# Shaping a minibinder for a bacterial SET domain-containing protein

Our target is a SET domain-containing protein from bacteria, and the sequence here may be just one domain of it.

The target: MKNPDKSPVIDQPASGILEIPRPTRSEVVGVIRAAREYRLVAICPIPAGDLLFRIEGVQTTTPTRYSLQIGENLHVDLSGGHSTEEILDRYFWRFMNHSCAPNSLIRDREVVARRDIQPWESVTFDYNTTEWDMAEPFSCGCGSVDCLGIIRGLRYLTSSQRERLGTVASHLRRHMPGECRVPAGTSQA

The starting minibinder, 65 residues long: MISEKSREEIIKFLRKMINIFSQIVMDLKKELREEGDNEGIRELIEEIARFILYLIYLISQLKSQ

A model of the two together, with the target as the first chain:
């Protein structure tokens, strides 16, 4: 098992990447860098309900700035040794930005379209649907009417805000208003 | 020097191009499903997908200025 304390940190993924996008092997999504921001974008139309990609990486119990929570005490992150091309062509989840009105959701390690996504759209999800208590909160600048302002994880949302989210990852479901569903066999529940 | 109206028209044109090329990709993918695997068609799909990504990049550059 790789040493989790030496997982690579991609603060500036591929710091040598040109402003012009490099070729990618996916026909569904690709990463661009424009105005010094990385974004994951749809290449072709993606119908509501369709799979965009699967989330890959190493599993760890220690959340970091870039980890994605996939269970109650379980996160996915990167280990060392990945090339720039590999990160850009395989670990797409690292380039999904937050939106308070997202076009995608994460379900069981799959990124799935919530609505029809046009080519050129950024692929986004609401970070509060997977993260209970984020390692690095940030201010959201999406400008939507129902923007949450500060993105910190589900723990900090009101019941009304949680209700508006709708679907969340299974490890967060017990914290939702209305029917609380705790999966059988969840330890420490 | 490009006016806001001209920038909007260029973006609209680029989106039309993206829509056309994405339909071509979808048609080629349908051909692979119906006629079976074809390396030449796979390579063409990849090339068109890269071109679409470049067009998306151009739109992003125009929107930032």
């Amino acid at each position: 098992m790789k040493n989790p304390d030496k997982s690579p940190v991609i603060d500036q993924p591929a710091s040598g990447i040109l402003e012009i996008p490099r070729p990618t092997r996916s026909e569904v999504v690709g990463v661009i860098r424009a105005a010094r921001e990385y974004r994951l974008v749809a290449i072709c139309p993606i119908p509501a309900g369709d799979l965009l990609f699967r989330i890959e990486g190493v599993q760890t119990t220690t959340p970091t700035r870039y980890s994605l929570q996939i269970g109650e005490n379980l996160h996915v992150d990167l280990s060392g040794g990945h090339s720039t091309e590999e990160i850009l062509d395989r670990y797409f989840w690292r380039f999904m930005n937050h939106s308070c009105a997202p076009n995608s959701l994460i379900r069981d390690r799959e990124v799935v379209a919530r609505r029809d996504i046009q080519p050129w759209e950024s692929v986004t999800f609401d970070y509060n649907t997977t993260e209970w208590d984020m390692a690095e909160p940030f201010s959201c600048g999406c400008g939507s009417v129902d923007c949450l302002g500060i993105i910190r994880g589900l723990r900090y949302l009101t019941s009304s805000q949680r209700e508006r989210l709708g679907t969340v990852a299974s490890h967060l479901r017990r914290h939702m208003p209305g029917e609380c569903r705790v999966p059988a066999g969840t330890s420490q529940a | 020097m490009i006016s806001e109206k001209s920038r909007e028209e260029i973006i609209k044109f680029l989106r039309k191009m993206i829509n056309i090329f994405s339909q071509i990709v979808m048609d080629l993918k349908k051909e692979l499903r119906e006629e079976g695997d074809n390396e030449g068609i796979r390579e063409l799909i990849e090339e068109i997908a890269r071109f679409i990504l470049y067009l998306i990049y151009l739109i992003s550059q125009l929107k930032s200025q």

The site spans target strands carrying Ile32, Ala34, Arg39 and Val41, and loops carrying Pro23, Glu27, Ile43, Pro119 and Trp120. Our binder meets it with two helices, and every edit is to the binder. All the structures and binding effects we discuss come from computation, not experiment.

## 1. Candidate p.Ile18Val

Due to p.Ile18Val, the predicted interaction is reinforced. This first-helix position rests against the target's Pro119 and Trp120 both before and after. Valine keeps the branched, hydrophobic character with one carbon fewer and may fit more comfortably, though the contacts alone don't explain the gain. This becomes the running best.

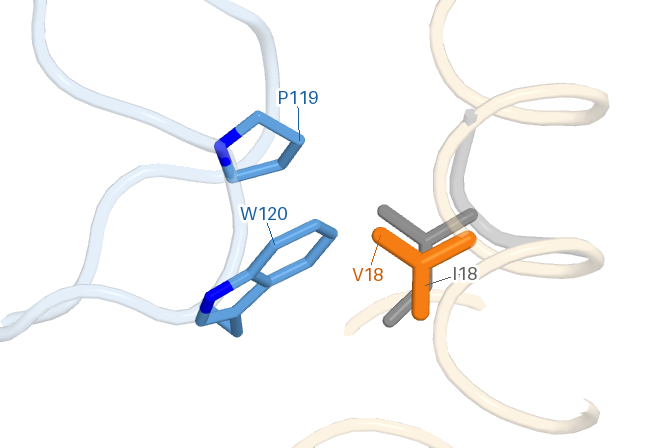
Here is p.Ile18Val beside target Pro119 and Trp120, with the old side chain gray, the new one orange and target residues blue. Dashes in these pictures mark polar contacts in a single prediction; the text goes by what most predictions agree on, which may be fewer bonds.

## 2. Candidate p.Asn19Trp, p.Glu46Asn, p.Ile56Ala, p.Tyr57Phe

Computed for p.Asn19Trp, p.Glu46Asn, p.Ile56Ala and p.Tyr57Phe: much weaker binding to the target. No reliable pose emerges, so we have only the old contacts. On the binder's second helix, Ile56 lies against target Val41 and Trp120, and Tyr57 against target Arg33. Alanine would remove much of that hydrophobic contact, but we can't single out one edit among four.

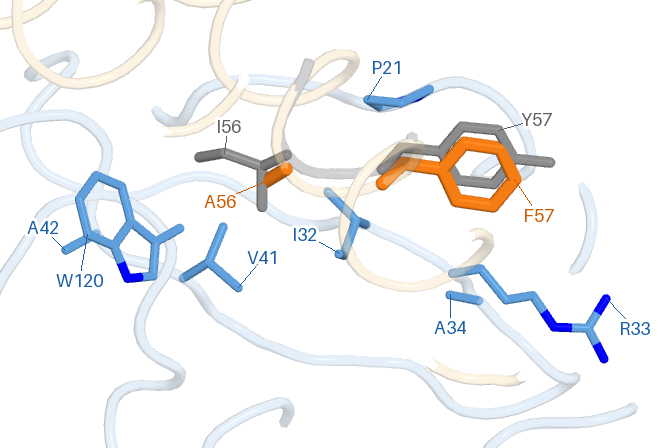
The variant's p.Tyr57Phe and p.Ile56Ala are laid onto the earlier pose, near target Arg33, Val41 and Trp120.

## 3. Candidate p.Asn19Trp, p.Lys29Gln, p.Tyr57Phe

The modelled grip of the p.Asn19Trp, p.Lys29Gln, p.Tyr57Phe variant loosens sharply. Binder Lys29, on the first helix, had hydrogen-bonded to the backbone of target Ser26 and Glu27. Now the pose shifts, and neither Gln29 nor Phe57 holds a steady contact. Binder position 19 leaves target Trp120 and only grazes Ile43. Second-helix packing on target Glu27 and Ile32 also goes, so the disruption reaches beyond the edits.

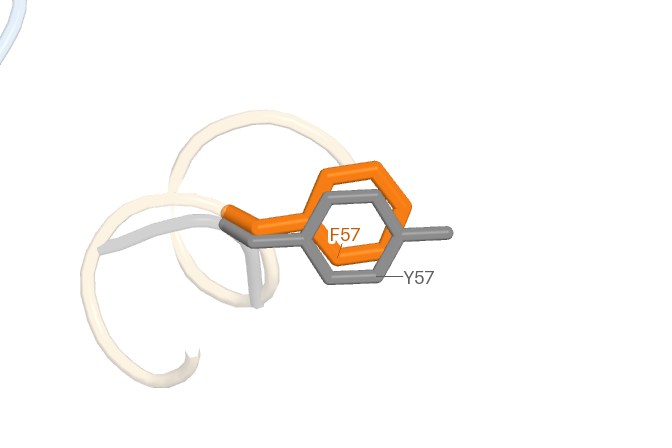
We see p.Tyr57Phe with the old binder laid onto the new pose, and no target residue close enough to draw.

## 4. Candidate p.Asn19Asp, p.Ile52Ala, p.Leu53Met

The combined p.Asn19Asp, p.Ile52Ala and p.Leu53Met change hurts predicted binding. Binder Asp19 only brushes target Trp120, and Ala52 hardly reaches target Ile43, where isoleucine had packed. Binder Leu53 sits mid-interface, among target Pro21, Arg22, Pro23, Gly30, Ile32 and Ile43; methionine trades Ile32 for Val31 and Val41. Binder Ser60 also loses its hydrogen bond to target Arg39. Thinner hydrophobic packing plausibly contributes.

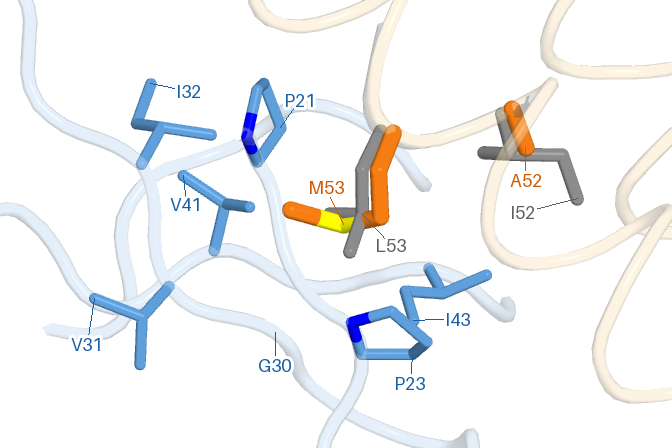
Here p.Leu53Met and p.Ile52Ala appear with target Pro21, Pro23, Ile32 and Ile43.

## 5. Candidate p.Lys29Leu, p.Ile52Val, p.Leu53Val, p.Ile56Phe

For the p.Lys29Leu, p.Ile52Val, p.Leu53Val, p.Ile56Phe variant, predicted binding probably deteriorates severely. We get no trustworthy placement. Leucine cannot make the side-chain hydrogen bonds of binder Lys29, the valines shorten two side chains facing target Ile43, and phenylalanine adds bulk near target Trp120. Hydrophobicity alone seems insufficient here.

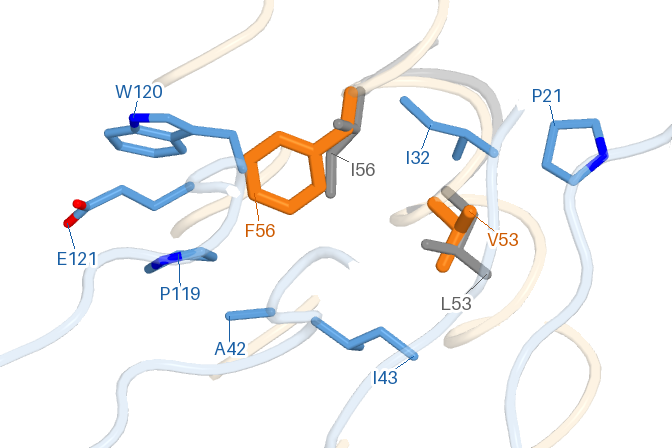
The variant's p.Leu53Val and p.Ile56Phe are overlaid on the earlier pose, by target Ile32, Ile43 and Trp120.

## 6. Candidate p.Ala49Lys

If you make p.Ala49Lys in this binder, predicted binding stays about where it was. The second-helix alanine touched target Pro23, Glu27 and Ile43. Lysine keeps Ile43 and forms a salt bridge with the acidic Glu27, while binder Val25, Ile45 and Leu53 each give up some packing. Gains and losses seem to cancel, and the running best still carries only p.Ile18Val.

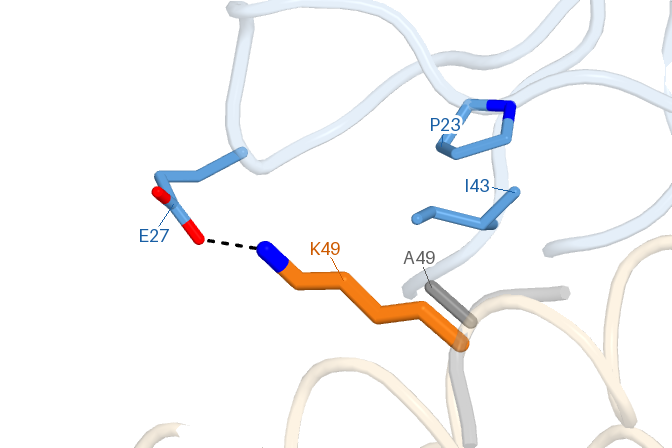
This is p.Ala49Lys among target Pro23, Glu27 and Ile43.

## 7. Candidate p.Arg15Lys, p.Lys29Gln, p.Ile56Ala

Due to p.Arg15Lys, p.Lys29Gln and p.Ile56Ala together, the predicted interaction is badly undermined. The binder finds no dependable pose. Its Arg15 and Ile56 had met target Trp120 from different helices, and its Lys29 had held the loop at target Glu27. Both ends of the site are disturbed, so the cause is unclear.

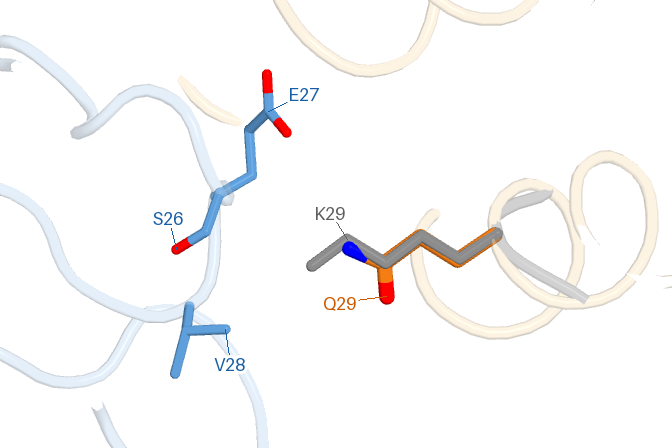
The variant's p.Lys29Gln is placed on the earlier pose, beside target Ser26, Glu27 and Val28.

## 8. Candidate p.Lys29Gln

Computed for p.Lys29Gln alone: far weaker binding to the target. Again no convincing pose appears, and now one edit is responsible. Glutamine is shorter than lysine and uncharged, so it presumably holds the backbone of target Ser26 and Glu27 less well. In this background, the binder seems to depend on a positive charge near that loop.

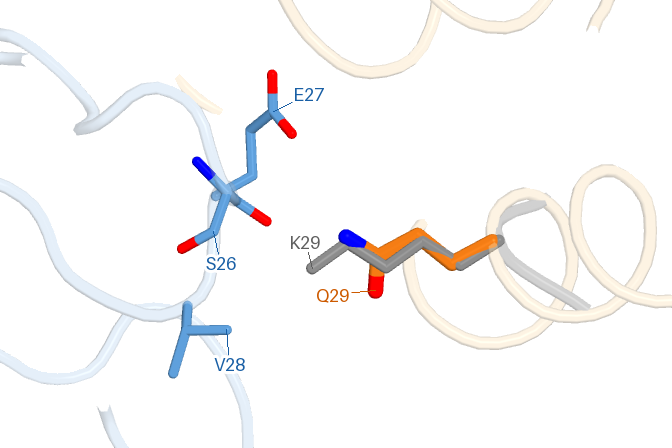
Target Ser26, Glu27 and Val28 are drawn with p.Lys29Gln, the variant superimposed on the earlier pose.

## 9. Candidate p.Lys29Gln, p.Ala49Lys, p.Lys63Glu

The predicted grip of the p.Lys29Gln, p.Ala49Lys, p.Lys63Glu variant tightens. Binder Gln29 lacks the old backbone hydrogen bonds but still lies against target Glu27, and the binder's own Arg33 now forms a salt bridge with that glutamate. Binder Lys49 packs against target Pro23 and Ile43, while position 63 has no steady contact before or after.

So an edit that is costly alone works in company, perhaps because other positive groups now serve the loop. All three edits enter the running best.

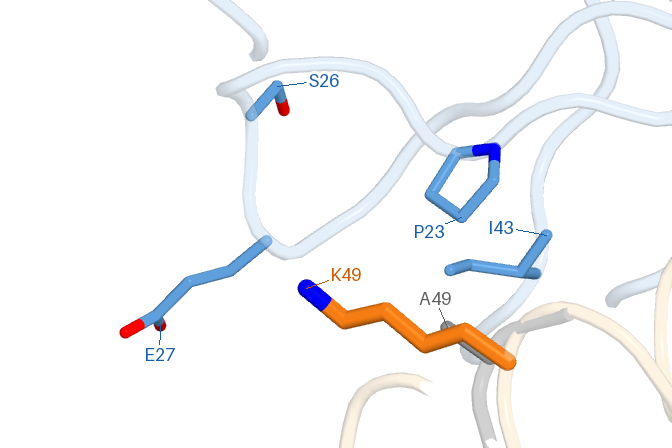
Here p.Ala49Lys is shown with target Pro23, Ser26, Glu27 and Ile43.

## 10. Candidate p.Arg15Tyr, p.Glu46Asp, p.Leu53Met

The p.Arg15Tyr, p.Glu46Asp and p.Leu53Met change hurts modelled binding. Binder position 15 stays on target Trp120, and position 46 still just skims target Pro23. Binder Met53, however, loses target Arg22, Pro23 and Ile43 while gaining Val31. Binder Lys49 also leaves Pro23, hydrogen-bonding to the target's Thr24 backbone. Branched leucine may fill this spot better than flexible methionine, though that edit isn't isolated.

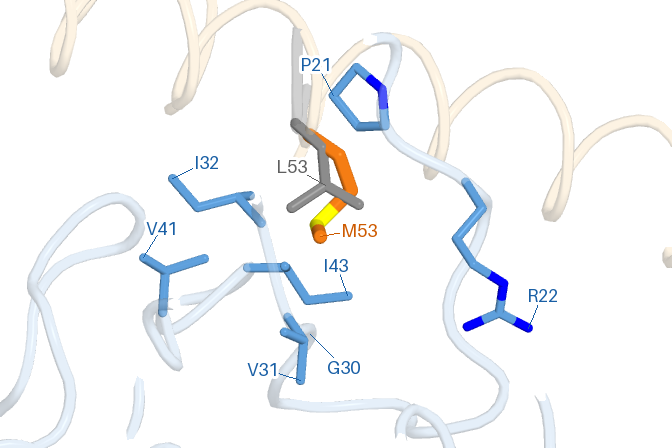
We see p.Leu53Met amid target Pro21, Gly30, Val31, Ile32 and Ile43.

## 11. Candidate p.Leu53Arg, p.Tyr57Gln, p.Ile59Leu

For the p.Leu53Arg, p.Tyr57Gln, p.Ile59Leu variant, computed binding probably deteriorates greatly. No credible complex results. Arginine would push a charge into the largely nonpolar surroundings of binder Leu53, and glutamine removes the ring that lay on target Arg33 and Ala34. Binder Ile59 scarcely touched target Trp120, making its edit a less likely cause.

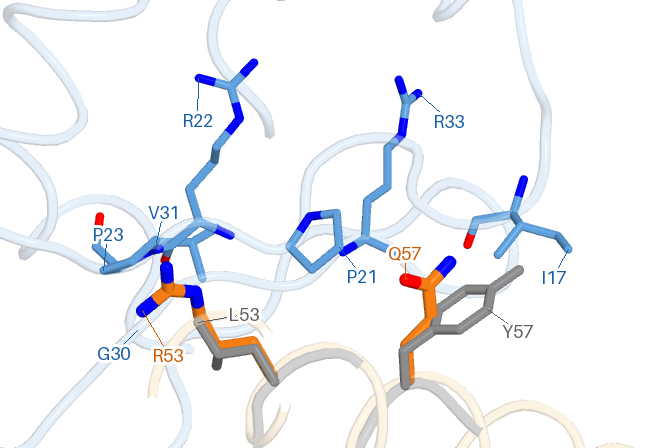
The variant's p.Leu53Arg and p.Tyr57Gln are set on the earlier pose, near target Pro21, Pro23 and Arg33.

## 12. Candidate p.Arg33Lys, p.Lys49Phe, p.Leu53Ile, p.Tyr57Phe

If you make p.Arg33Lys, p.Lys49Phe, p.Leu53Ile and p.Tyr57Phe, predicted binding goes down steeply. The pose becomes too uncertain to read. These edits shorten the salt-bridge partner of target Glu27, remove a nearby positive charge, move the branch at binder position 53 and strip the tyrosine's hydroxyl. Three look conservative, yet the set is not tolerated.

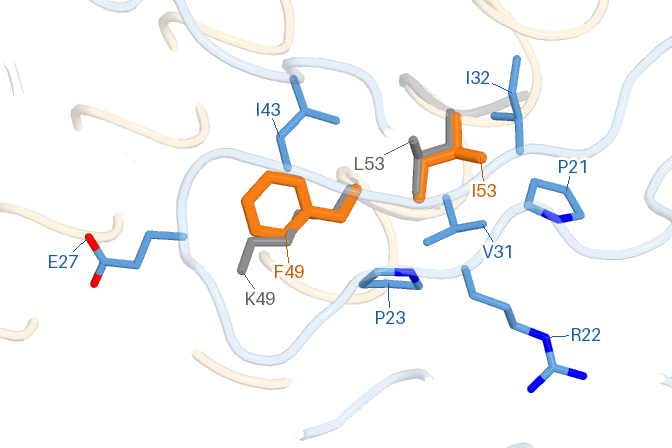
Here p.Leu53Ile and p.Lys49Phe are overlaid on the earlier pose, with target Pro23, Glu27, Ile32 and Ile43.

## 13. Candidate p.Arg15Lys, p.Asn19Trp, p.Ser60Val, p.Gln61Glu

Due to p.Arg15Lys, p.Asn19Trp, p.Ser60Val and p.Gln61Glu, the predicted interaction is reinforced. Binder Lys15 stays on target Trp120, while position 19 moves from Trp120 to target Pro45 and Pro119; aromatic rings often pack well against prolines. Binder Val60 exchanges serine's hydrogen bond to target Arg39 for packing on Arg39 and Ala34. Binder Glu61 turns a faint touch into packing on target Ala34 and a hydrogen bond to the Ala35 backbone.

We can't divide the credit, and Trp19 also appeared in two much poorer candidates. All four edits join the running best.

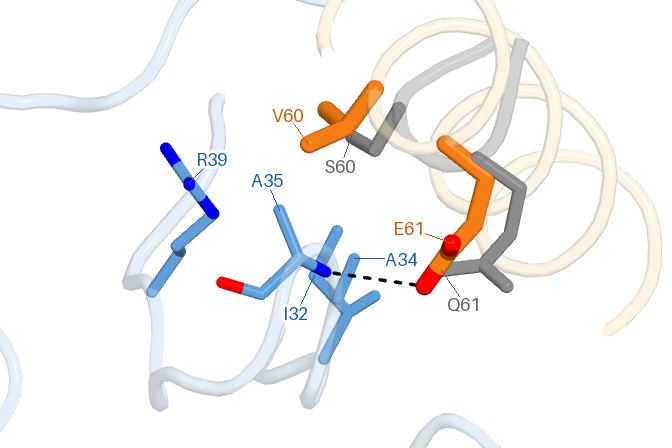
This view shows p.Ser60Val and p.Gln61Glu with target Ile32, Ala34, Ala35 and Arg39.

## 14. Candidate p.Val18Ile, p.Gln29Arg, p.Lys49Arg, p.Leu53Arg

Computed for p.Val18Ile, p.Gln29Arg, p.Lys49Arg and p.Leu53Arg: much weaker binding to the target. The binder has no well-defined placement. Arginines at its positions 29 and 49 might suit target Glu27, but Arg53 would again bury a charge near target Ile32 and Ile43. Reversing the earlier gain at binder position 18 may add to the cost.

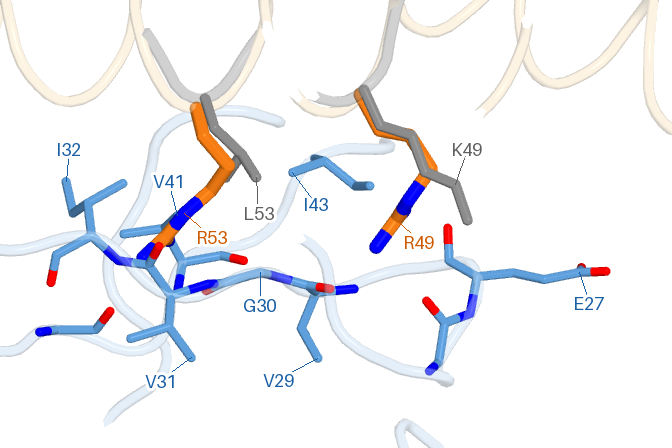
The variant's p.Leu53Arg and p.Lys49Arg are laid onto the earlier pose, by target Glu27, Ile32 and Ile43.

## 15. Candidate p.Ile2Met, p.Trp19Arg, p.Gln29His, p.Glu46Asn

The modelled grip of the p.Ile2Met, p.Trp19Arg, p.Gln29His, p.Glu46Asn variant neither tightens nor loosens appreciably. Binder Arg19 leaves the prolines for target Trp120, and His29 keeps the contact with target Glu27. Binder positions 2 and 46 contribute little contact. New hydrogen bonds from binder Ser22 and Lys49 to the target backbone may offset lost packing. These edits are not carried forward.

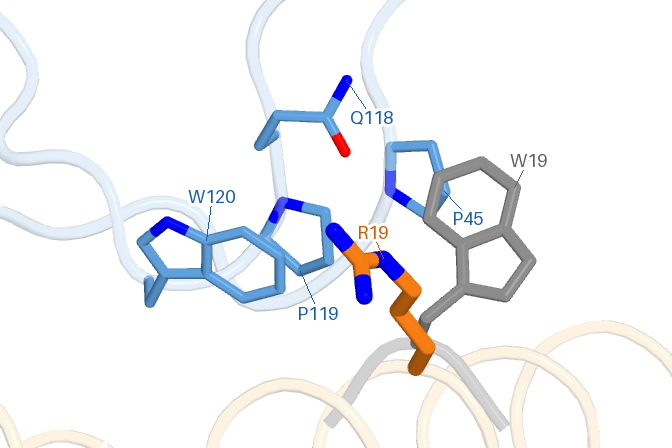
Here p.Trp19Arg sits near target Pro45, Gln118, Pro119 and Trp120.

## What this target wants

The overall best is candidate 13, predicted to bind far better than the start, with a confidently modelled interface. It carries p.Arg15Lys, p.Ile18Val, p.Asn19Trp, p.Lys29Gln, p.Ala49Lys, p.Ser60Val, p.Gln61Glu and p.Lys63Glu.

Its sequence: MISEKSREEIIKFLKKMVWIFSQIVMDLQKELREEGDNEGIRELIEEIKRFILYLIYLIVELESQ

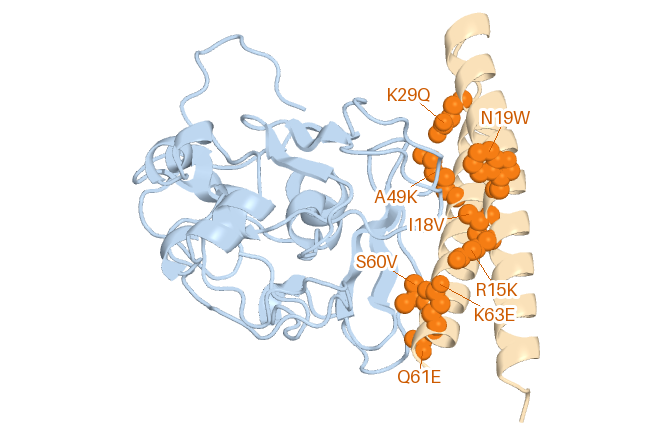
The whole final complex has the target pale blue, the binder pale orange and the side chains that differ from the start as orange spheres.

The predictions favor a hydrophobic center on the binder's second helix: Leu53 between target Pro23 and Ile32, Ile52 on target Ile43, Ile56 on target Val41 and Trp120, and Tyr57 on target Ala34. Every candidate altering these fares worse, although always with other edits alongside.

Around target Pro119 and Trp120, they favor a compact valine at binder position 18 and accept long or aromatic side chains at 15 and 19. Target Glu27 appears to want a positive partner, either binder Lys29 or binder Arg33 with Lys49 nearby. Beside target Ala34 and Ala35, the favored design uses a small nonpolar Val60 and a hydrogen-bonding Glu61.

What the predictions argue against is shrinking, reshaping or charging the hydrophobic center, or removing the positive group near target Glu27 without supplying another.